Mutating a minibinder against a bacterial DinB family protein

The starting design is an 82-residue minibinder that lays two helices against a bacterial DinB family protein.

Target sequence: MEVRNIDSFLSYFESIRKRTMRVLQATPADKLEWRHSEGVFSMGDLARHIAAVERYTFAENVFGRPSRYQGCGTDQADGLENVVAFLEKMHAETVQLLKPLTPEDLERKGITPQGKPAPAGALLRAMIEHEVHHRGEMYVYLALLGVERPPLYGVTEQELRRSSVA

Starting design: SKDEKRALKKYLKQMEQVEEVLLSNISDAIKKYKKSGDKDKLVKRIGATFAQFADAALWLFELYIKNLLKAIKKALDDDDDD

Computed backbone of the complex, before any changes:
């Protein structure tokens, strides 16, 4: 998918963010920093990582600036309420920065996290892919914690099978 | 100090990346002009590209100053503790 119109992209981005928020909000507050093993991200790390990389990496890279990402630990936001607020704040700032982008701007080269030129529209697509990837990890975490997982697309697997035709 | 040198080296490295983006965007604008002959779009693209470069350079300078001041403060605090 090519990103050619910022308004349609932002509408899509909002739908992606709503689903991510639903997964985060399903997390029991006392399990936010639980890790299945040493050296991996916690649920809180994953949520903070999505927010910080969106704002401090992709929202800079789109404008030709290198990332200024400084991690995703509890020093960025501690506790479920603060992590939700952090995700909302970073998203709002990113949206404001992106709003004035024209179709010509989206063809212009930004910079990848690795320092290579890449079209701004491609960087925005990569930003979405990054969020969806880590949201999938968060969804698996809910299963590992024994938490009932919210449907991401309005139905569960069981509901979809029951409503499907042969 | 080592941290002061590190801040400057990081700034210079990041500026190289931003300069490469500038050169790439200029090259692309010229390529599009050769295909279309549209002088007005060439001027607009070059102007927008330099505006993008200026914004990025300002961000990197501010980041360098922030990191430099952190390094100086750390050096002064370490000297006071010793």
């Amino acid at each position: 998918m090519e990103v050619r119109n910022i308004d349609s992209f932002l509408s899509y981005f909002e739908s992606i963010r709503k689903r991510t928020m639903r997964v985060l909000q399903a997390t029991p507050a006392d399990k936010l920093e639980w890790r299945h093993s040493e050296g991996v991200f916690s649920m809180g790390d994953l949520a903070r990582h999505i927010a910080a990389v969106e704002r401090y990496t992709f929202a800079e890279n789109v404008f030709g600036r290198p990332s200024r990402y400084q991690g995703c630990g509890t020093d960025q936001a501690d506790g479920l309420e603060n992590v939700v607020a952090f995700l909302e704040k970073m998203h709002a700032e990113t949206v404001q920065l992106l709003k004035p982008l024209t179709p010509e701007d989206l063809e212009r080269k930004g910079i990848t996290p690795q320092g290579k030129p890449a079209p701004a529209g491609a960087l925005l697509r990569a930003m979405i892919e990054h969020e969806v990837h880590h949201r999938g990890e968060m969804y698996v975490y809910l299963a590992l914690l024994g938490v009932e997982r919210p449907p991401l697309y309005g139905v569960t697997e069981q509901e979809l099978r029951r409503s499907s035709v042969a | 100090s080592k941290d002061e040198k590190r801040a400057l080296k990081k700034y210079l490295k990041q500026m190289e990346q931003v300069e490469e983006v500038l050169l790439s965007n200029i090259s692309d604008a010229i390529k599009k002009y050769k295909k279309s002959g549209d002088k007005d779009k060439l001027v607009k693209r070059i102007g927008a590209t330099f505006a993008q470069f200026a914004d990025a350079a300002l961000w990197l300078f501010e980041l360098y100053i922030k990191n430099l001041l952190k390094a100086i403060k750390k050096a002064l605090d370490d000297d006071d503790d010793d």

On binder helix 1, Q14 and V18 rest against the target's loop residue P66. Binder Q17, V21, S24 and N25 follow the target's strands and loops between R108 and P117, with N25 hydrogen bonding to the backbone of target K109. On helix 2, Q52 bonds to the backbones of target F63 and K109, while A56, W59 and L60 cover the target loop carrying R65, P66 and R68. Salt bridges join binder K32, R45 and D55 to target E107, E104 and R65, respectively.

All structures and outcomes here are computed rather than measured, with each mutation's effect inferred from how a structure prediction model scores the interface. Each mutant is made from, and compared with, the best design so far, called the reference.

1. What does R45Y do on helix 2? Result: The mutant ranks better and becomes the reference. Binder position 45 gives up its salt bridge with target E104 and lies against R108 instead, where an aromatic ring may be a better neighbour than another positive charge. Binder V21 also gains contact with target P117, and binder Q52 reaches target G64 while losing its bond to the F63 backbone.

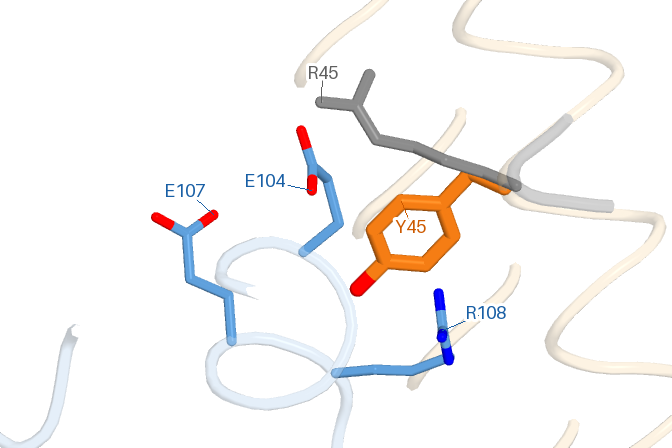
R45Y, with the old side chain in gray, the new one in orange, and target E104, E107 and R108 in blue. In every panel, a dashed line is a polar contact in that particular model; the text goes by what most predictions agree on, which may be fewer bonds.

2. How does L23A/Y45R/W59F fare? Result: It ranks far worse, and the model cannot place the binder reliably. Y45R undoes the previous gain, W59F shrinks the ring covering target R65 and R68, and L23A trims a residue with no steady target contact. Their separate costs are unknown.

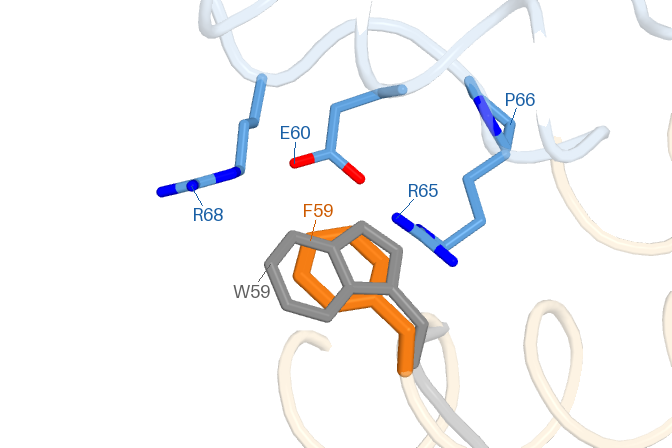
W59F overlaid on the reference pose, beside target E60, R65, P66 and R68.

3. What follows from N25S/L60Q? Result: The pair underperforms badly in silico, leaving the binding position uncertain. Serine may be too short to reach the backbone of target K109 as N25 does, and glutamine puts a polar group where leucine meets the nonpolar ring of target P66. Either could be responsible.

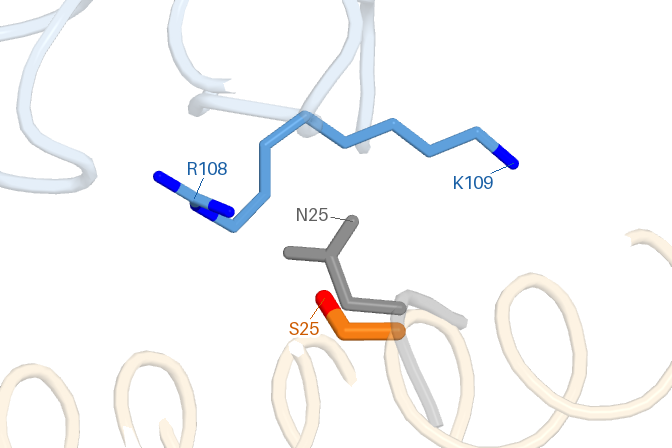
N25S overlaid on the reference pose, beside target R108 and K109.

4. How does L60F compare? Result: It is predicted to bind more weakly, so leucine stays. Phenylalanine still touches target P66, but binder V18 no longer does. The larger ring may keep its neighbour from sharing that proline.

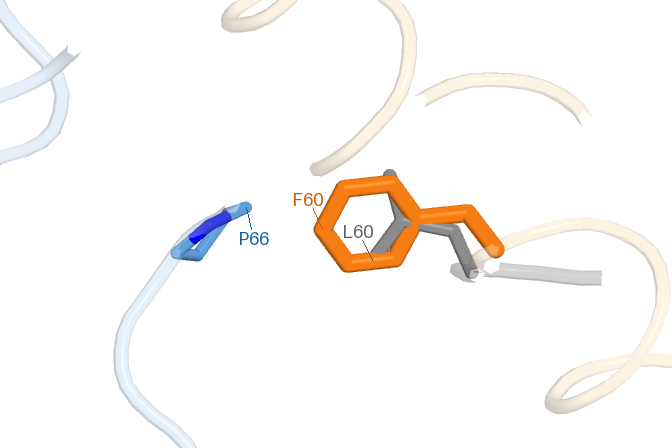
L60F beside target P66.

5. What is the effect of Q17H/D28E/W59G? Result: The mutant is far inferior by the score and has no dependable placement. In the reference, binder Q17 touches target G115 and binder D28 forms a salt bridge with target K109. Glycine removes the whole side chain covering target R65 and R68 and tends to destabilize helices, making W59G a plausible but unproven cause.

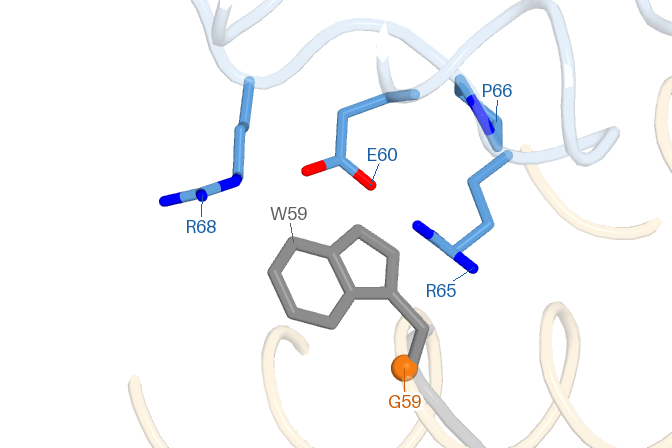
W59G overlaid on the reference pose, beside target E60, R65, P66 and R68.

6. Where does A48R/T49I/L76N rank? Result: Far worse than the reference, with no clear docking arrangement. Binder A48 and T49 only graze target R108, and binder L76 has no steady target contact. Larger residues at 48 and 49 might crowd R108, and a new arginine might repel it.

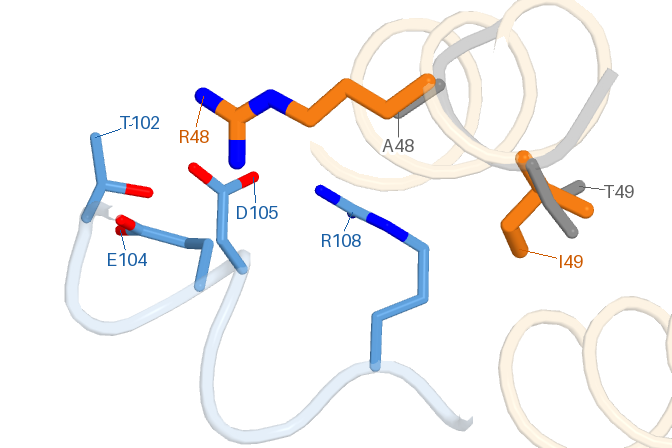
A48R/T49I overlaid on the reference pose, near target T102, E104, D105 and R108.

7. What does M15K/K32R do on helix 1? Result: It outperforms the reference in silico, and both mutations are carried forward. Binder R32 keeps the salt bridge with target E107, position 15 has no steady target contact before or after, and binder L60 loses touch with target P66. Arginine may pair more favorably with the glutamate, or lysine may suit position 15, but the contacts do not explain the gain.

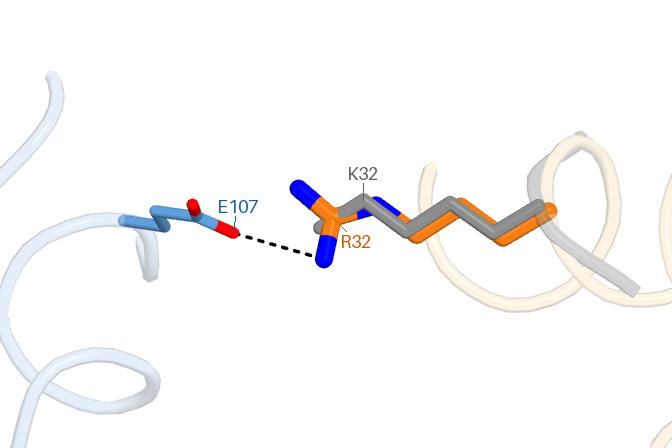
K32R beside target E107.

8. How does Q17N/Y45M perform? Result: It ranks far worse, and its position on the target is unresolved. Asparagine shortens the side chain that reaches target G115, while methionine replaces a tyrosine that now only brushes target E107 and R108. These modest contacts offer little explanation for so large a drop.

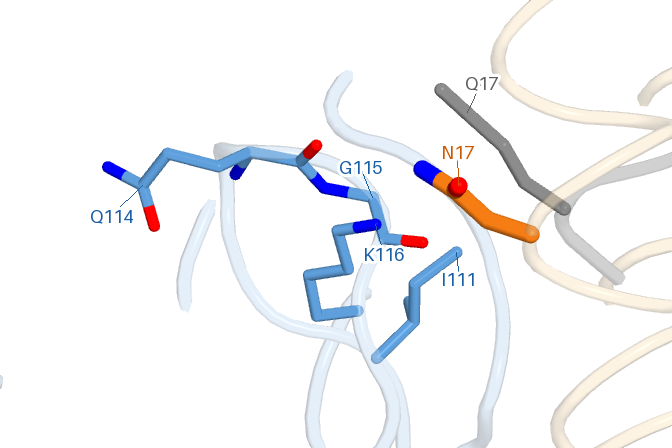
Q17N overlaid on the reference pose, near target I111, Q114, G115 and K116.

9. What happens with N25W/Q52H/W59K? Result: Predicted binding is much weaker, and no reliable complex emerges. Binder N25 and Q52 both hydrogen bond to the backbone of target K109 in the reference, and Q52 also bonds to target R108. Rings may fail to reproduce the geometry of these amides, while W59K brings a positive charge toward target R65 and R68.

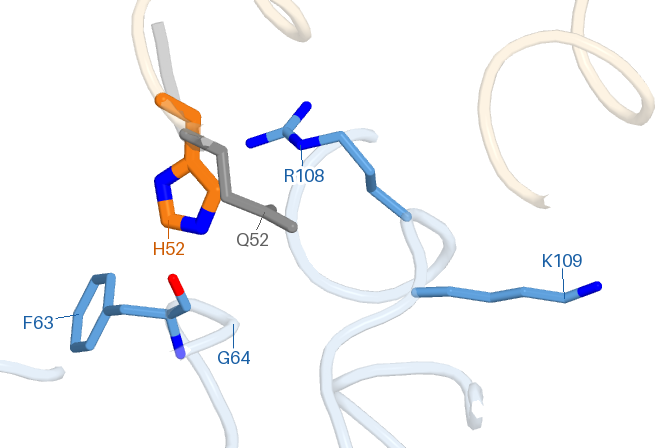
Q52H overlaid on the reference pose, beside target F63, G64, R108 and K109.

10. How does S24Q/N25E compare? Result: By the score it is far inferior, with no trustworthy placement. Binder S24 bonds to target K109 and sits against P117, a fit that glutamine may be too long for. Glutamate at binder position 25 cannot donate a side-chain hydrogen bond to the target backbone as asparagine can, which may add to the cost.

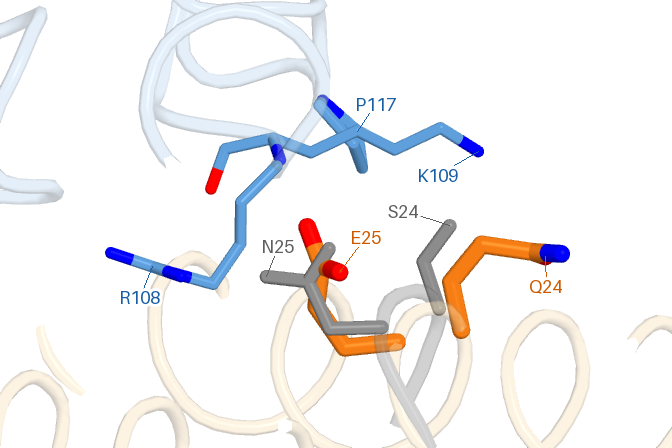
S24Q/N25E overlaid on the reference pose, beside target R108, K109 and P117.

11. What does V18Y do? Result: It underperforms by a wide margin in silico. Tyrosine keeps valine's contact with target P66 and adds R65 and I111, but binder Q14 loses its contact with P66. The ring may disturb the fit around the loop despite touching more of the target itself.

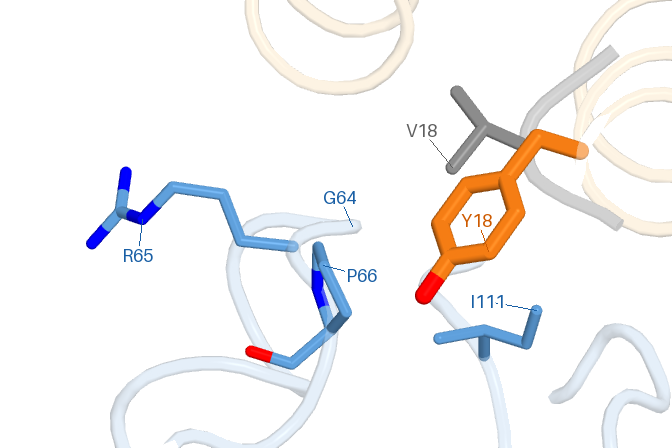
V18Y among target G64, R65, P66 and I111.

12. How does V18I fare? Result: This mutant ranks far worse, and the model is unsure where it sits. Isoleucine adds just one carbon to the side chain facing target P66. Space may be tight there, though the contacts do not account for the size of the loss.

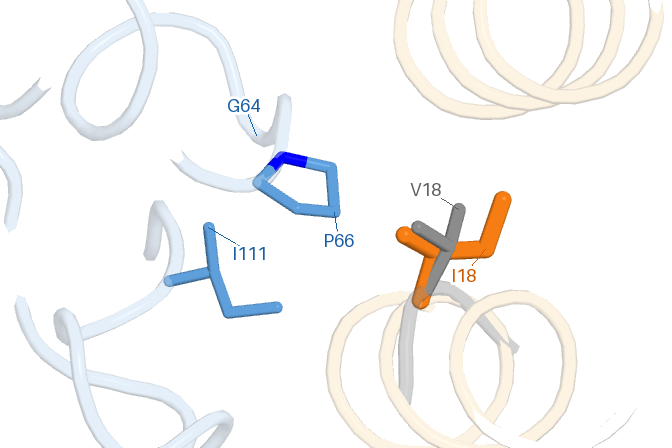
V18I overlaid on the reference pose, beside target G64, P66 and I111.

13. What follows from V21F/A48Q? Result: The binder is predicted to bind much more weakly and has no well-defined position. In the reference, V21 nestles among target K109, G110, I111 and P117, where phenylalanine may not fit. A48Q adds bulk near target R108 as well, so the blame cannot be assigned.

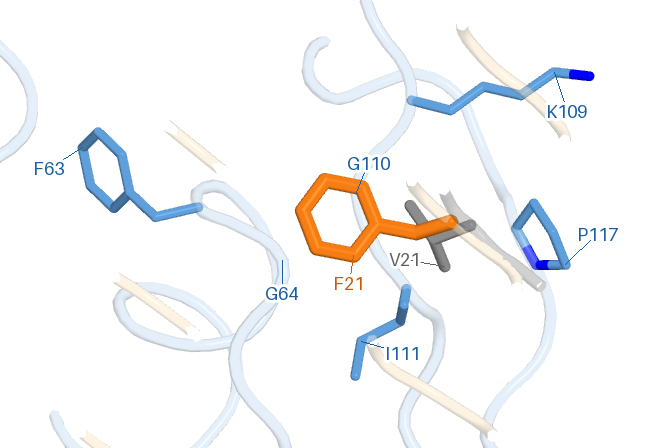
V21F with target F63, G64, K109, G110, I111 and P117.

14. Where does V18I/R32A/A48S rank? Result: Worse, so the reference stands. Binder I18 keeps contact with target P66, and S48, like alanine, only skims target R108. R32A removes the salt bridge with target E107, a plausible cost. Yet the loss is smaller than with V18I alone, which the contacts leave unexplained, so isoleucine is not simply too large to fit.

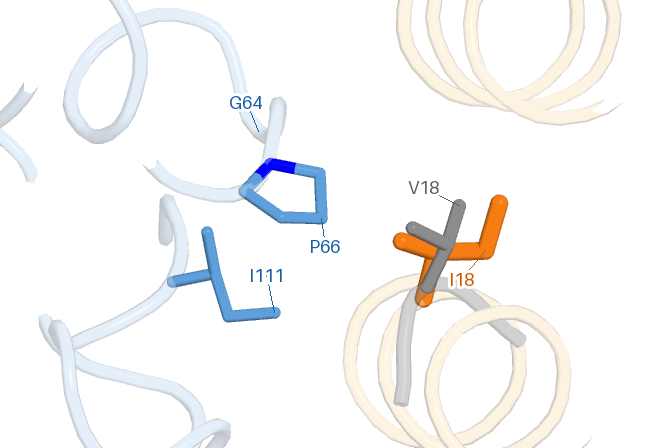
V18I beside target G64, P66 and I111.

15. What is the effect of L12K/T49A/W59Y? Result: The mutant is superior by the score and becomes the reference. Binder Y59 retains tryptophan's contacts with target R65, P66 and R68, adds E60, and hydrogen bonds to the P66 backbone. Binder L60 regains target P66, while binder E20 loses target P117. Position 12 still has no steady target contact, and 49 still only grazes target R108. Tyrosine's combination of ring and hydroxyl is a likely contributor, but no mutant isolates it.

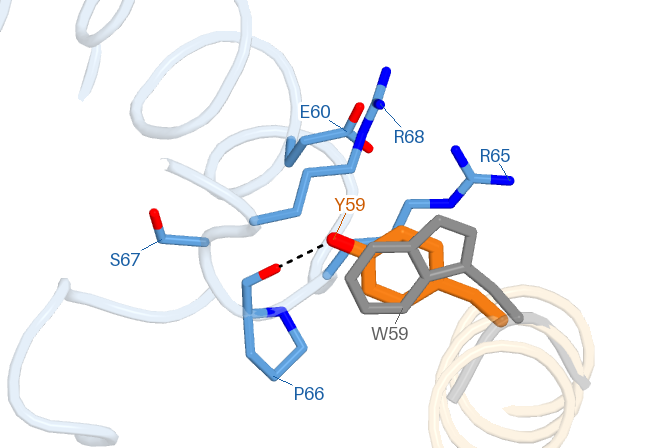
W59Y beside target E60, R65, P66, S67 and R68.

16. How does R32K/Y45R/Y59E perform? Result: It ranks far worse and cannot be placed with confidence. Binder positions 32 and 45, near target E107 and E104, return to their starting residues, and position 59 loses its ring. Glutamate could in principle pair with target R65 or R68, but it offers less packing surface and may be repelled by target E60.

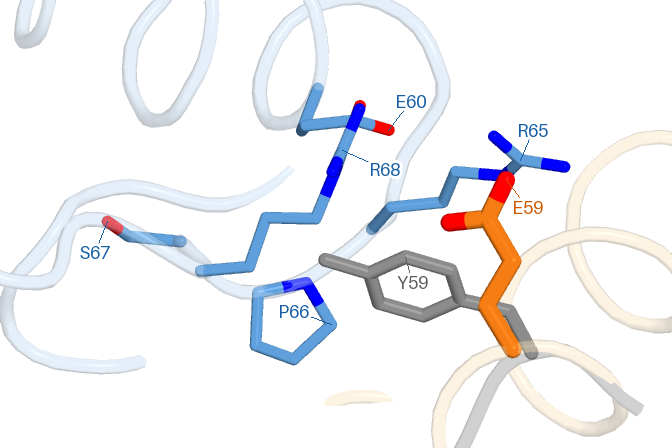
Y59E overlaid on the reference pose, beside target E60, R65, P66, S67 and R68.

The best design overall is mutant 15. It carries L12K/M15K/K32R/R45Y/T49A/W59Y and ranks far better than the start, with a confidently predicted interface.

Final design: SKDEKRALKKYKKQKEQVEEVLLSNISDAIKRYKKSGDKDKLVKYIGAAFAQFADAALYLFELYIKNLLKAIKKALDDDDDD

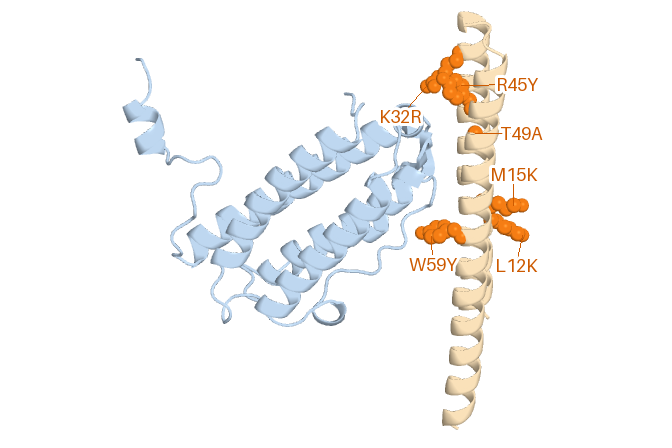
The whole final complex, with the target in pale blue, the binder in pale orange and side chains that differ from the start as orange spheres.

At the target loop around P66, the predictions favor an aromatic residue at binder position 59, with tyrosine supplying both packing and a backbone hydrogen bond. Binder Q14, V18 and L60 share the proline, and D55 pairs with target R65. Along the target's strands, the favored design has a compact hydrophobic V21 and uncharged hydrogen bonders S24, N25 and Q52, all three bonding to target K109. Binder D28 and R32 complement the charges of target K109 and E107. Near target R108, the favored design has alanines at 48 and 49, and tyrosine outranks arginine at 45.

The predictions argue most directly against enlarging binder V18 or L60. With less certainty, because these mutations come in combinations, they also disfavor bulk at 21 or 48, replacing the polar side chains at 24, 25 and 52, and glycine or a charged residue at 59.